Interviewer: The binder covers a strand of the target, with neighbouring loops and helices. That target is protein-N(pi)-phosphohistidine--D-fructose phosphotransferase from Endozoicomonas, possibly a single domain of it, and the binder is an antibody Fv.

Target sequence: MNIIAVTACSTGIAETYMAAEVLERCARTRGHSIKVETQGALGIMDKLSSQDIASADIAILTNDIAINGDDRFKGIKTFHVSISDILESPQDIMSEINSEP

Starting Fv: VH: QITLKESGPTLVKPTQTLTLTCTFSGFSLSKSLTTVSWIRQPPGKALEWLASINYKDKKYNNPSLKSRLTVTKDTSKNQVVLTMTNMDPVDTATYYCARTSRLISEDSQAMVWGQGTLVTVSS VL: DIQMTQSPSSLSTSVGDRVTITCRASQGVGLKLAWYQQKPGKAPKLLIYAGYYLQSGVASRFSGSGSGTDFTFTISSLQPEDVATYFCQQYLNYPWTFGQGTKLEIK

Modelled complex:
């Protein structure tokens, strides 16, 4: 499936970027395509394009802080999860997403 | 489609042990990031979280009550059981079980409550 | 433990009015805050999760805003069926804690 994600943290802590890497690795190991936008201390990186969003089957959004431009994901099946849950239980997150009809 | 129902005694005497069963359908407690929780509400008062048990069998008890509380699950029966010892009249409340997920979806329910059961503790 | 304090404790207003209820956490909870509606004799109903997301099937007149310690719940145009008690809950840390509630009535 085509997955998009946004990871964000208020202080730009390294966990934002580590969570993006973890999501990318877990999704790719399961044969999914994934693109992750990060919103950290360096600003928005790997920003999701309109085409990325239009082609996505699901979106994974972190809920530690409000993400910039969350209205972009209106109409896409969206999952909300904390950065700490991504880092601690990435396989469990991917399993739950895959069990959705 | 997700439903939870609390069952057990509605009247308990002081010092007795309360055992409540939450029977649920529409989800499995072996599914990722799922938690079943017990929450109570004394008449006219705020909600108080009691205990939780998650899909990995990790258990959490409210520290103010933790020696009195035991929570267990039977995933094959879709049940969670709360045991609360040494009941007192101040424990009179409506007891709820609820399902939550730490992976929340906009097109599904993030939290679902049972209807609740009133437990009265009196002589 | 994280204490949740709501304001006001009760509110009486007219159909069509804008209603605002606030919730303050004793420590930052990020967006791990929910808003519930509870009618007498009923279980709580989740309205808002993650600070501002509407639960599926909830009317668009309900909204939430804020982050960290200060949160606001709003009903844009009060309807007769909105008479209930409303409360916030933090779910960042155990023990999960709830606000004391705001009783909403119509004049």
């Amino acid at each position: 499936m085509n997955i998009i994600a946004v990871t964000a943290c208020s202080t730009g802590i390294a966990e934002t970027y580590m969570a993006a890497e973890v999501l990318e690795r877990c999704a790719r190991t399961r044969g999914h395509s994934i693109k992750v936008e990060t919103q950290g201390a360096l600003g928005i990186m790997d920003k999701l394009s309109s085409q990325d969003i239009a082609s996505a089957d699901i979106a994974i959004l972190t809920n530690d802080i409000a993400i910039n431009g969350d209205d972009r994901f209106k109409g896409i099946k969206t999952f909300h999860v904390s950065i700490s849950d991504i880092l601690e239980s990435p396989q469990d997150i991917m399993s739950e997403i895959n069990s959705e009809p | 489609q997700i439903t939870l129902k609390e069952s057990g005694p509605t009247l308990v005497k002081p010092t007795q042990t309360l055992t409540l069963t939450c029977t649920f359908s529409g989800f499995s407690l072996s599914k990722s990031l799922t938690t079943v929780s017990w929450i109570r509400q004394p008449p006219g008062k705020a909600l108080e979280w009691l205990a939780s048990i998650n899909y990995k069998d990790k258990k959490y008890n409210n520290p103010s009550l933790k020696s009195r509380l035991t929570v267990t699950k039977d995933t094959s029966k879709n049940q969670v059981v709360l045991t609360m010892t040494n009941m007192d009249p101040v424990d009179t409340a409506t007891y709820y079980c609820a399902r939550t997920s730490r992976l929340i979806s906009e097109d599904s329910q993030a939290m679902v409550w049972g209807q609740g059961t009133l437990v009265t503790v009196s002589s | 433990d994280i204490q949740m304090t709501q304001s006001p404790s009760s509110l009486s207003t007219s159909v069509g009015d804008r209603v605002t209820i606030t919730c303050r956490a004793s420590q930052g909870v990020g967006l791990k805050l929910a808003w519930y509606q509870q009618k007498p004799g009923k279980a709580p109903k989740l309205l808002i999760y993650a600070g501002y997301y509407l639960q599926s099937g909830v009317a668009s007149r309900f909204s939430g805003s804020g982050s960290g310690t200060d949160f606001t719940f709003t009903i844009s145009s009060l309807q007769p069926e909105d008479v209930a008690t409303y409360f916030c809950q933090q779910y960042l840390n155990y023990p999960w804690t709830f606000g004391q509630g705001t009783k909403l009535e119509i004049k």

How do they meet?

Designer: Every structure and outcome here is a computed prediction, untested by experiment. Numbering is sequential along each chain, with H: and L: marking heavy and light residues and target residues unprefixed. CDR-H3 lies against the strand around His80, the other heavy loops reach Asp92 and Ile93, and the light chain covers Asn63, Ile65, Ala66 and Asp70.

Interviewer: What does L:Gly30 to Tyr do in CDR-L1?

Designer: It ranks lower than the start, which remains the running best. Glycine only grazes Asp64, and the tyrosine design cannot be placed reliably, so the cause is unclear.

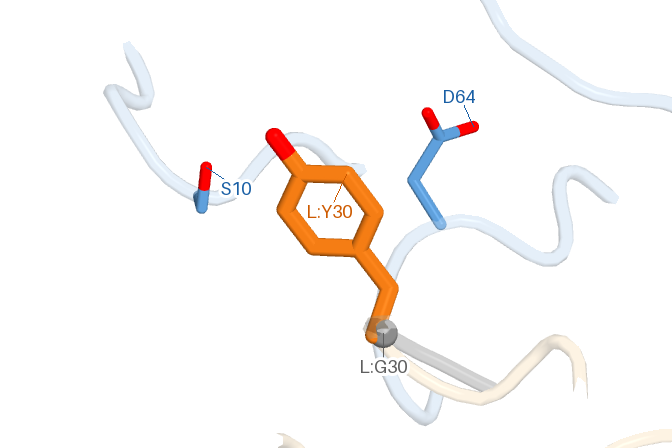
L:Gly30 to Tyr near Ser10 and Asp64, with the old side chain gray, the new orange and target residues blue. The close-ups each come from a single predicted structure, whose polar contacts are dashed; the text follows the consensus of the predictions, so the two can differ.

Interviewer: And H:Ile104 to Gln with L:Leu31 to Glu?

Designer: The pair is computed to be unfavorable, leaving the pose uncertain. H:Ile104 originally pairs backbones with His80, while L:Leu31 rests against Asn63, Ile65 and Ala66. A charge may suit that partly nonpolar patch poorly, but neither mutation is isolated.

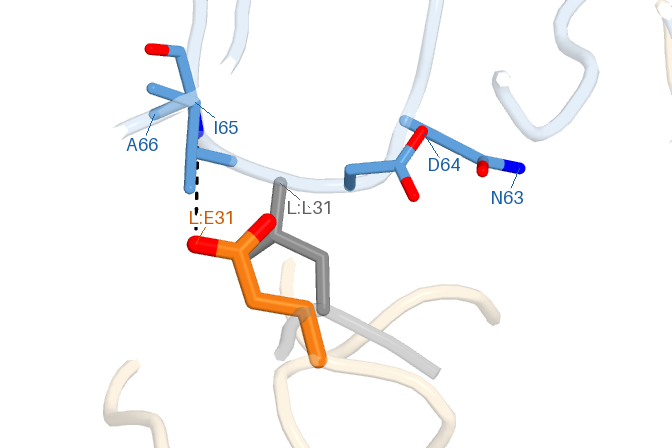
L:Leu31 to Glu beside Asn63, Ile65 and Ala66.

Interviewer: What about H:Glu106 to Pro in CDR-H3?

Designer: That ranks worse than the start. Glutamate brushes Ile76 and Thr78, and proline yields no dependable pose to explain the drop.

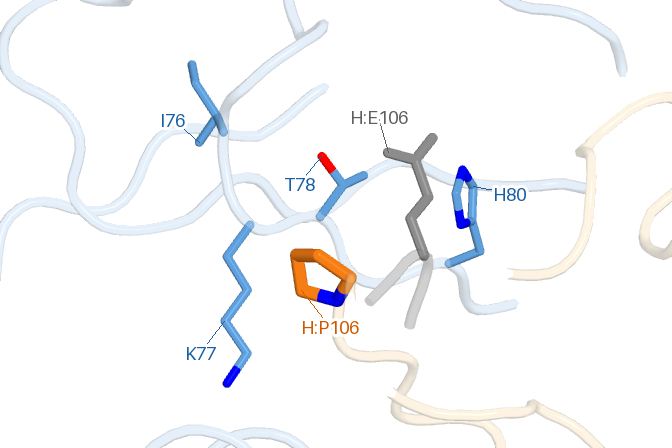
H:Glu106 to Pro, overlaid on the earlier pose near Ile76 and Thr78.

Interviewer: How do H:Val36 to Ile and H:Asp107 to Asn fare?

Designer: They rank about level with the start and are not kept. Position 36 has no lasting target contact, and 107 skims Lys77 with or without its charge. H:Ser105 gains a hydrogen bond to Glu100, without evident benefit.

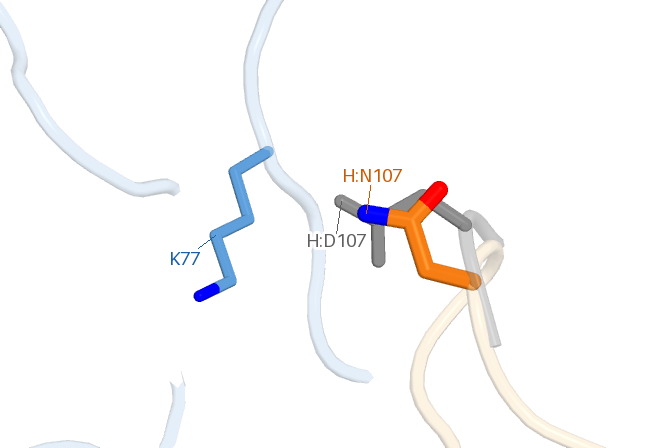
H:Asp107 to Asn beside Lys77.

Interviewer: What happens with H:Tyr55 to Leu in CDR-H2?

Designer: The modelled interface improves greatly, making this the running best. Tyrosine lies against Asp92 and hydrogen-bonds to it, whereas leucine just reaches Glu96. The pose shifts: H:Leu33 trades Ile93 for Ser95 and Glu96, H:Lys31 meets Glu100, and H:Leu103 leaves Val81 and Glu96. Removing the bulky ring may let the whole antibody settle better.

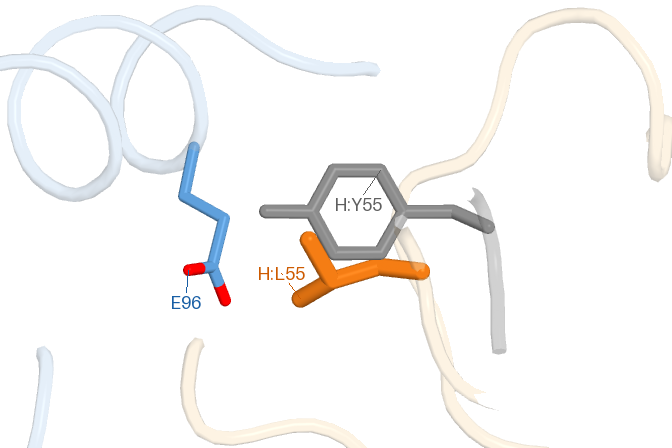
H:Tyr55 to Leu near Glu96, with the old binder overlaid on the new pose.

Interviewer: On that design, what of H:Leu33 to Tyr with L:Tyr52 to Leu?

Designer: The ranking is essentially unchanged, and neither is retained. Both side chains at H:33 contact Ser95, Glu96 and Ser99. Leucine at L:52 loosens contact with Ala66 and Asp70 and loses the hydrogen bond to the Ile67 backbone. The mutations may be tolerated or may offset each other.

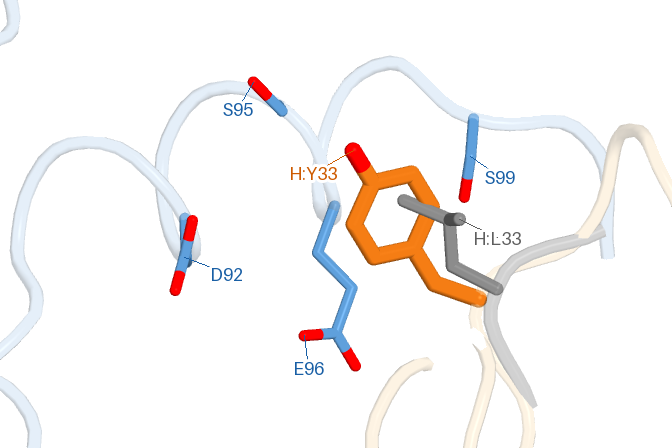
H:Leu33 to Tyr beside Ser95, Glu96 and Ser99.

Interviewer: And H:Ile104 to Arg?

Designer: It is predicted to impair binding. Arginine preserves what isoleucine does in this pose, pairing backbones with Thr78 and leaning on His80. Elsewhere, H:Lys31 loses Glu100, H:Ser108 loses Pro101, and L:Tyr52 loses its bond to Ile67.

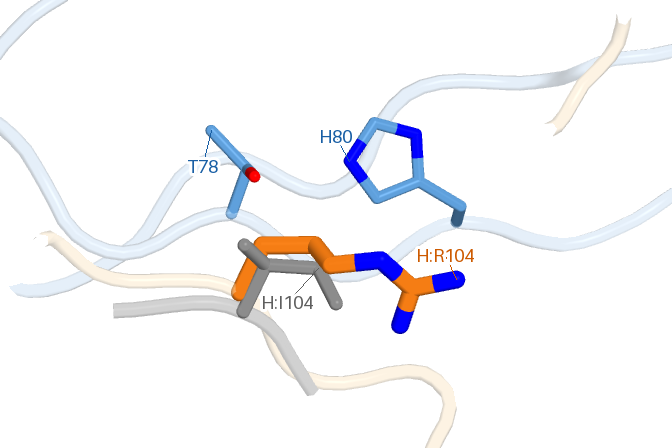
H:Ile104 to Arg with Thr78 and His80.

Interviewer: What about H:Ile104 to Gln, now with L:Lys32 to Asn?

Designer: This ranks on a par with the running best, which stands. Glutamine keeps the Thr78 and His80 contacts, and asparagine hydrogen-bonds to Asn63, which lysine only brushes. The same three contacts disappear as with arginine, so those losses alone do not explain arginine's result.

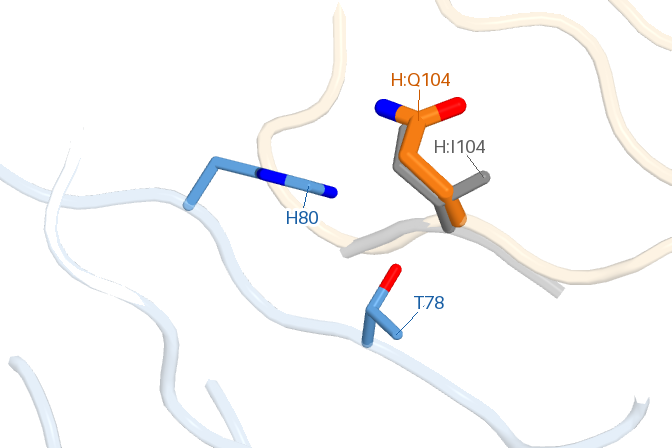
H:Ile104 to Gln with Thr78 and His80.

Interviewer: How does H:Lys31 to Tyr with H:Leu103 to Thr compare?

Designer: It ranks far lower, with no trustworthy pose. Beforehand, lysine touches Glu100 and leucine lies against Lys77 and Phe79. Shorter, more polar threonine may cover that ring poorly, though the tyrosine could also be responsible.

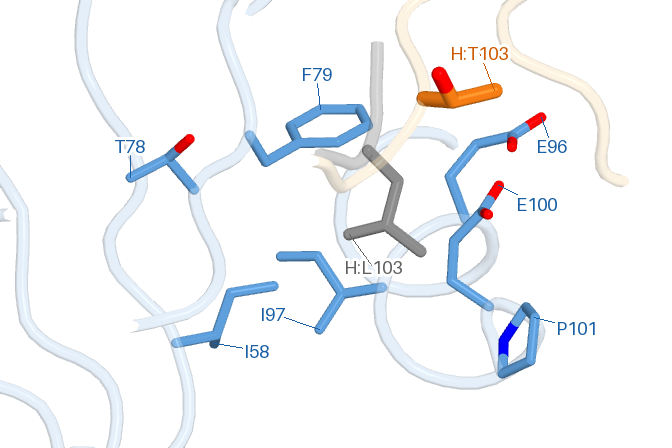
H:Leu103 to Thr near Ile58, Phe79 and Ile97.

Interviewer: And H:Arg102 to Lys?

Designer: The modelled interface deteriorates sharply. Arginine forms salt bridges with both Asp85 and Glu96, rests on Phe79 and His80, and pairs backbones with His80. Lysine holds only Asp85, and the pose shifts, returning H:Leu33 to Ile93. Positive charge alone seems insufficient without arginine's longer reach and broad guanidinium group.

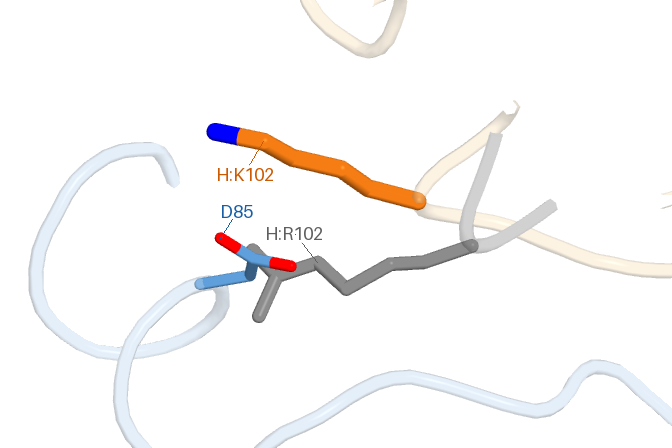
H:Arg102 to Lys near Asp85, with the old binder overlaid on the new pose.

Interviewer: What comes of L:Gly30 to Tyr with L:Lys32 to Gln?

Designer: Together they are predicted to improve binding, and both join the running best. Tyrosine now lies against Asp64, while glutamine stays lightly in touch with Asn63 and Ser82 and drops lysine's faint Asp85 contact. Tyrosine alone ranks lower on the starting design, so the shifted pose or the glutamine may make the difference.

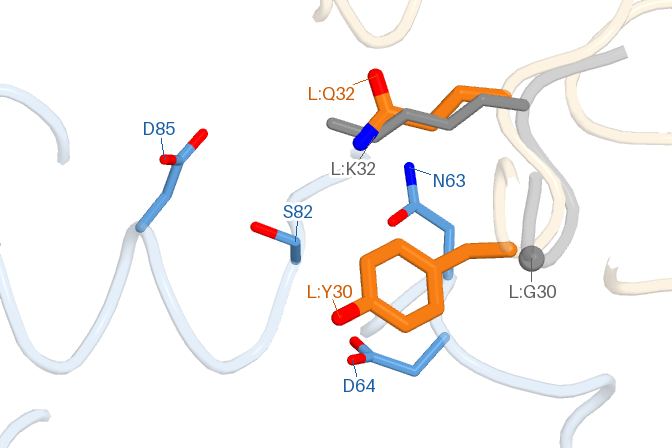
L:Gly30 to Tyr and L:Lys32 to Gln near Asn63, Asp64, Ser82 and Asp85.

Interviewer: And H:Glu106 to Pro with L:Ala50 to Gly?

Designer: This design ranks higher and becomes the running best. Proline nestles against Gly75 and Ile76, where glutamate has no stable contact, and L:50 stays off the target. H:Leu103 gains Ile97 as H:Ser108 loses Pro101. Given its earlier result, proline's rigid ring may fit only in this changed setting, and the glycine's share is unknown.

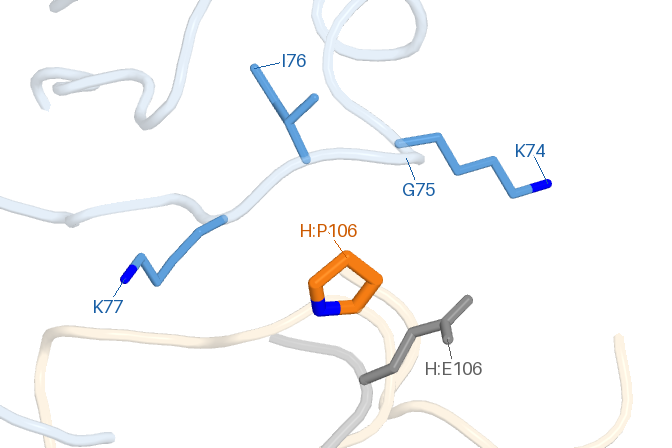
H:Glu106 to Pro beside Gly75 and Ile76.

Interviewer: What does H:Arg102 to Ile do?

Designer: It is computed to be strongly unfavorable, and no reliable pose emerges. Isoleucine cannot form salt bridges with Asp85 or Glu96, which supports the inference from lysine that engaging both matters.

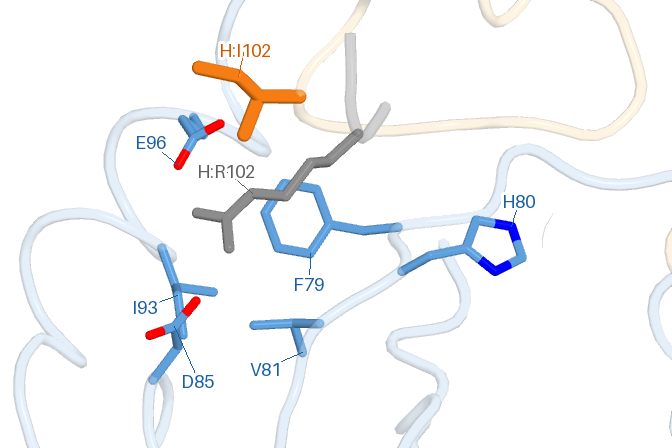
H:Arg102 to Ile, overlaid on the earlier pose near Phe79, Asp85 and Glu96.

Interviewer: How about H:Pro106 to Arg with L:Tyr49 to Ile, in the light framework?

Designer: That ranks far worse. Arginine merely grazes Gly75 and gives up Ile76, while L:49 loses its faint His80 contact. H:Arg99 and H:Leu103 both release Pro101, and light-chain gains at Asn63 and Asp70 apparently do not compensate. A looser CDR-H3 is plausible, but either mutation could contribute.

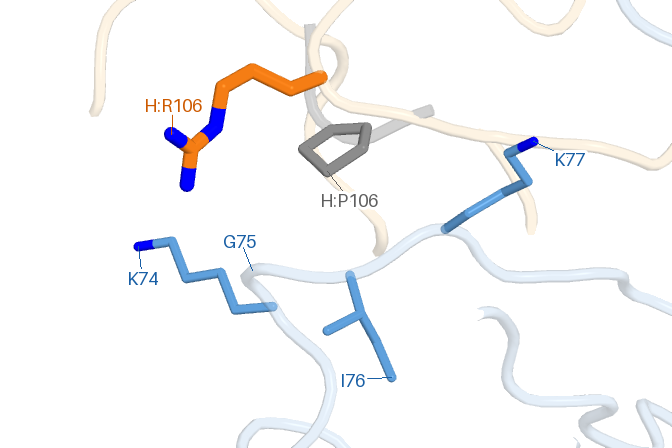
H:Pro106 to Arg beside Gly75 and Ile76.

Interviewer: And H:Arg99 to Val with H:Ile104 to His?

Designer: The pair is predicted to impair binding severely. Histidine keeps isoleucine's contacts and adds a hydrogen bond to His80, but valine loses arginine's bond to the Pro101 backbone, and H:Leu103 parts from Ile97 and Pro101. This suggests that losing the arginine is costly, without isolating it.

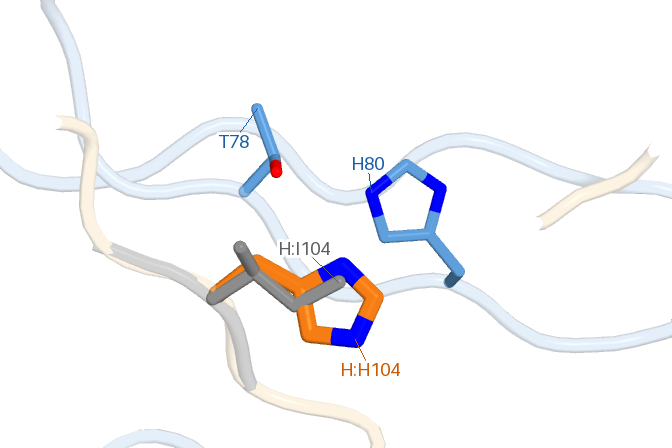
H:Ile104 to His with Thr78 and His80.

Interviewer: What about H:Leu103 to Ile with L:Val29 to Ile?

Designer: It ranks lower than the running best. Isoleucine at H:103 keeps Ile58 and Phe79 but exchanges Lys77, Ile97 and Pro101 for Glu100, and H:Arg99 loses its Pro101 bond. Branching nearer the backbone may fit less well here. L:29 makes no steady contact either way, though an indirect effect is possible.

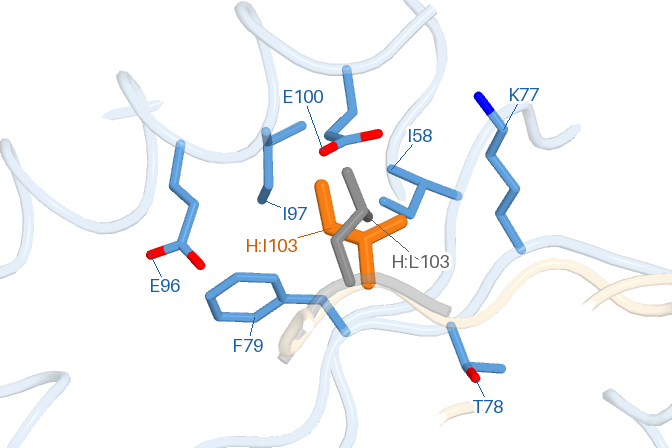
H:Leu103 to Ile near Ile58, Phe79, Ile97 and Glu100.

Interviewer: Which design is best overall?

Designer: The one combining H:Tyr55 to Leu, H:Glu106 to Pro, L:Gly30 to Tyr, L:Lys32 to Gln and L:Ala50 to Gly. It ranks far better than the start, with a confidently predicted interface.

Its sequence: VH: QITLKESGPTLVKPTQTLTLTCTFSGFSLSKSLTTVSWIRQPPGKALEWLASINLKDKKYNNPSLKSRLTVTKDTSKNQVVLTMTNMDPVDTATYYCARTSRLISPDSQAMVWGQGTLVTVSS VL: DIQMTQSPSSLSTSVGDRVTITCRASQGVYLQLAWYQQKPGKAPKLLIYGGYYLQSGVASRFSGSGSGTDFTFTISSLQPEDVATYFCQQYLNYPWTFGQGTKLEIK

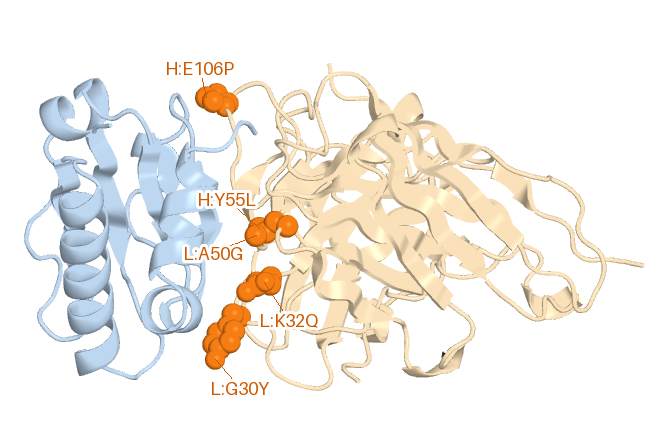
The final complex, with the target pale blue, the binder pale orange and mutated side chains as orange spheres.

Interviewer: So what does this target want from a binder?

Designer: The predictions favor a CDR-H3 that pairs backbones with Thr78 and His80, with arginine at H:102 spanning Asp85 and Glu96 and leucine at H:103 against nonpolar Ile58, Phe79 and Ile97. At H:55 they clearly prefer leucine to tyrosine, despite the lost hydrogen bond. Less certainly, since the support comes from paired mutations, they favor H:Arg99 bonding to Pro101, nonpolar L:Leu31 on Ile65 and Ala66, and, in the shifted pose, H:Pro106 at Gly75 and Ile76 and L:Tyr30 at Asp64. H:Lys56 pairs with Asp92, and L:Tyr52 and L:Tyr53 cover Asp70.

They argue against replacing H:Arg102, even with lysine, against arginine at H:104 and, more tentatively, against beta-branched residues at H:103 or an acid at L:31.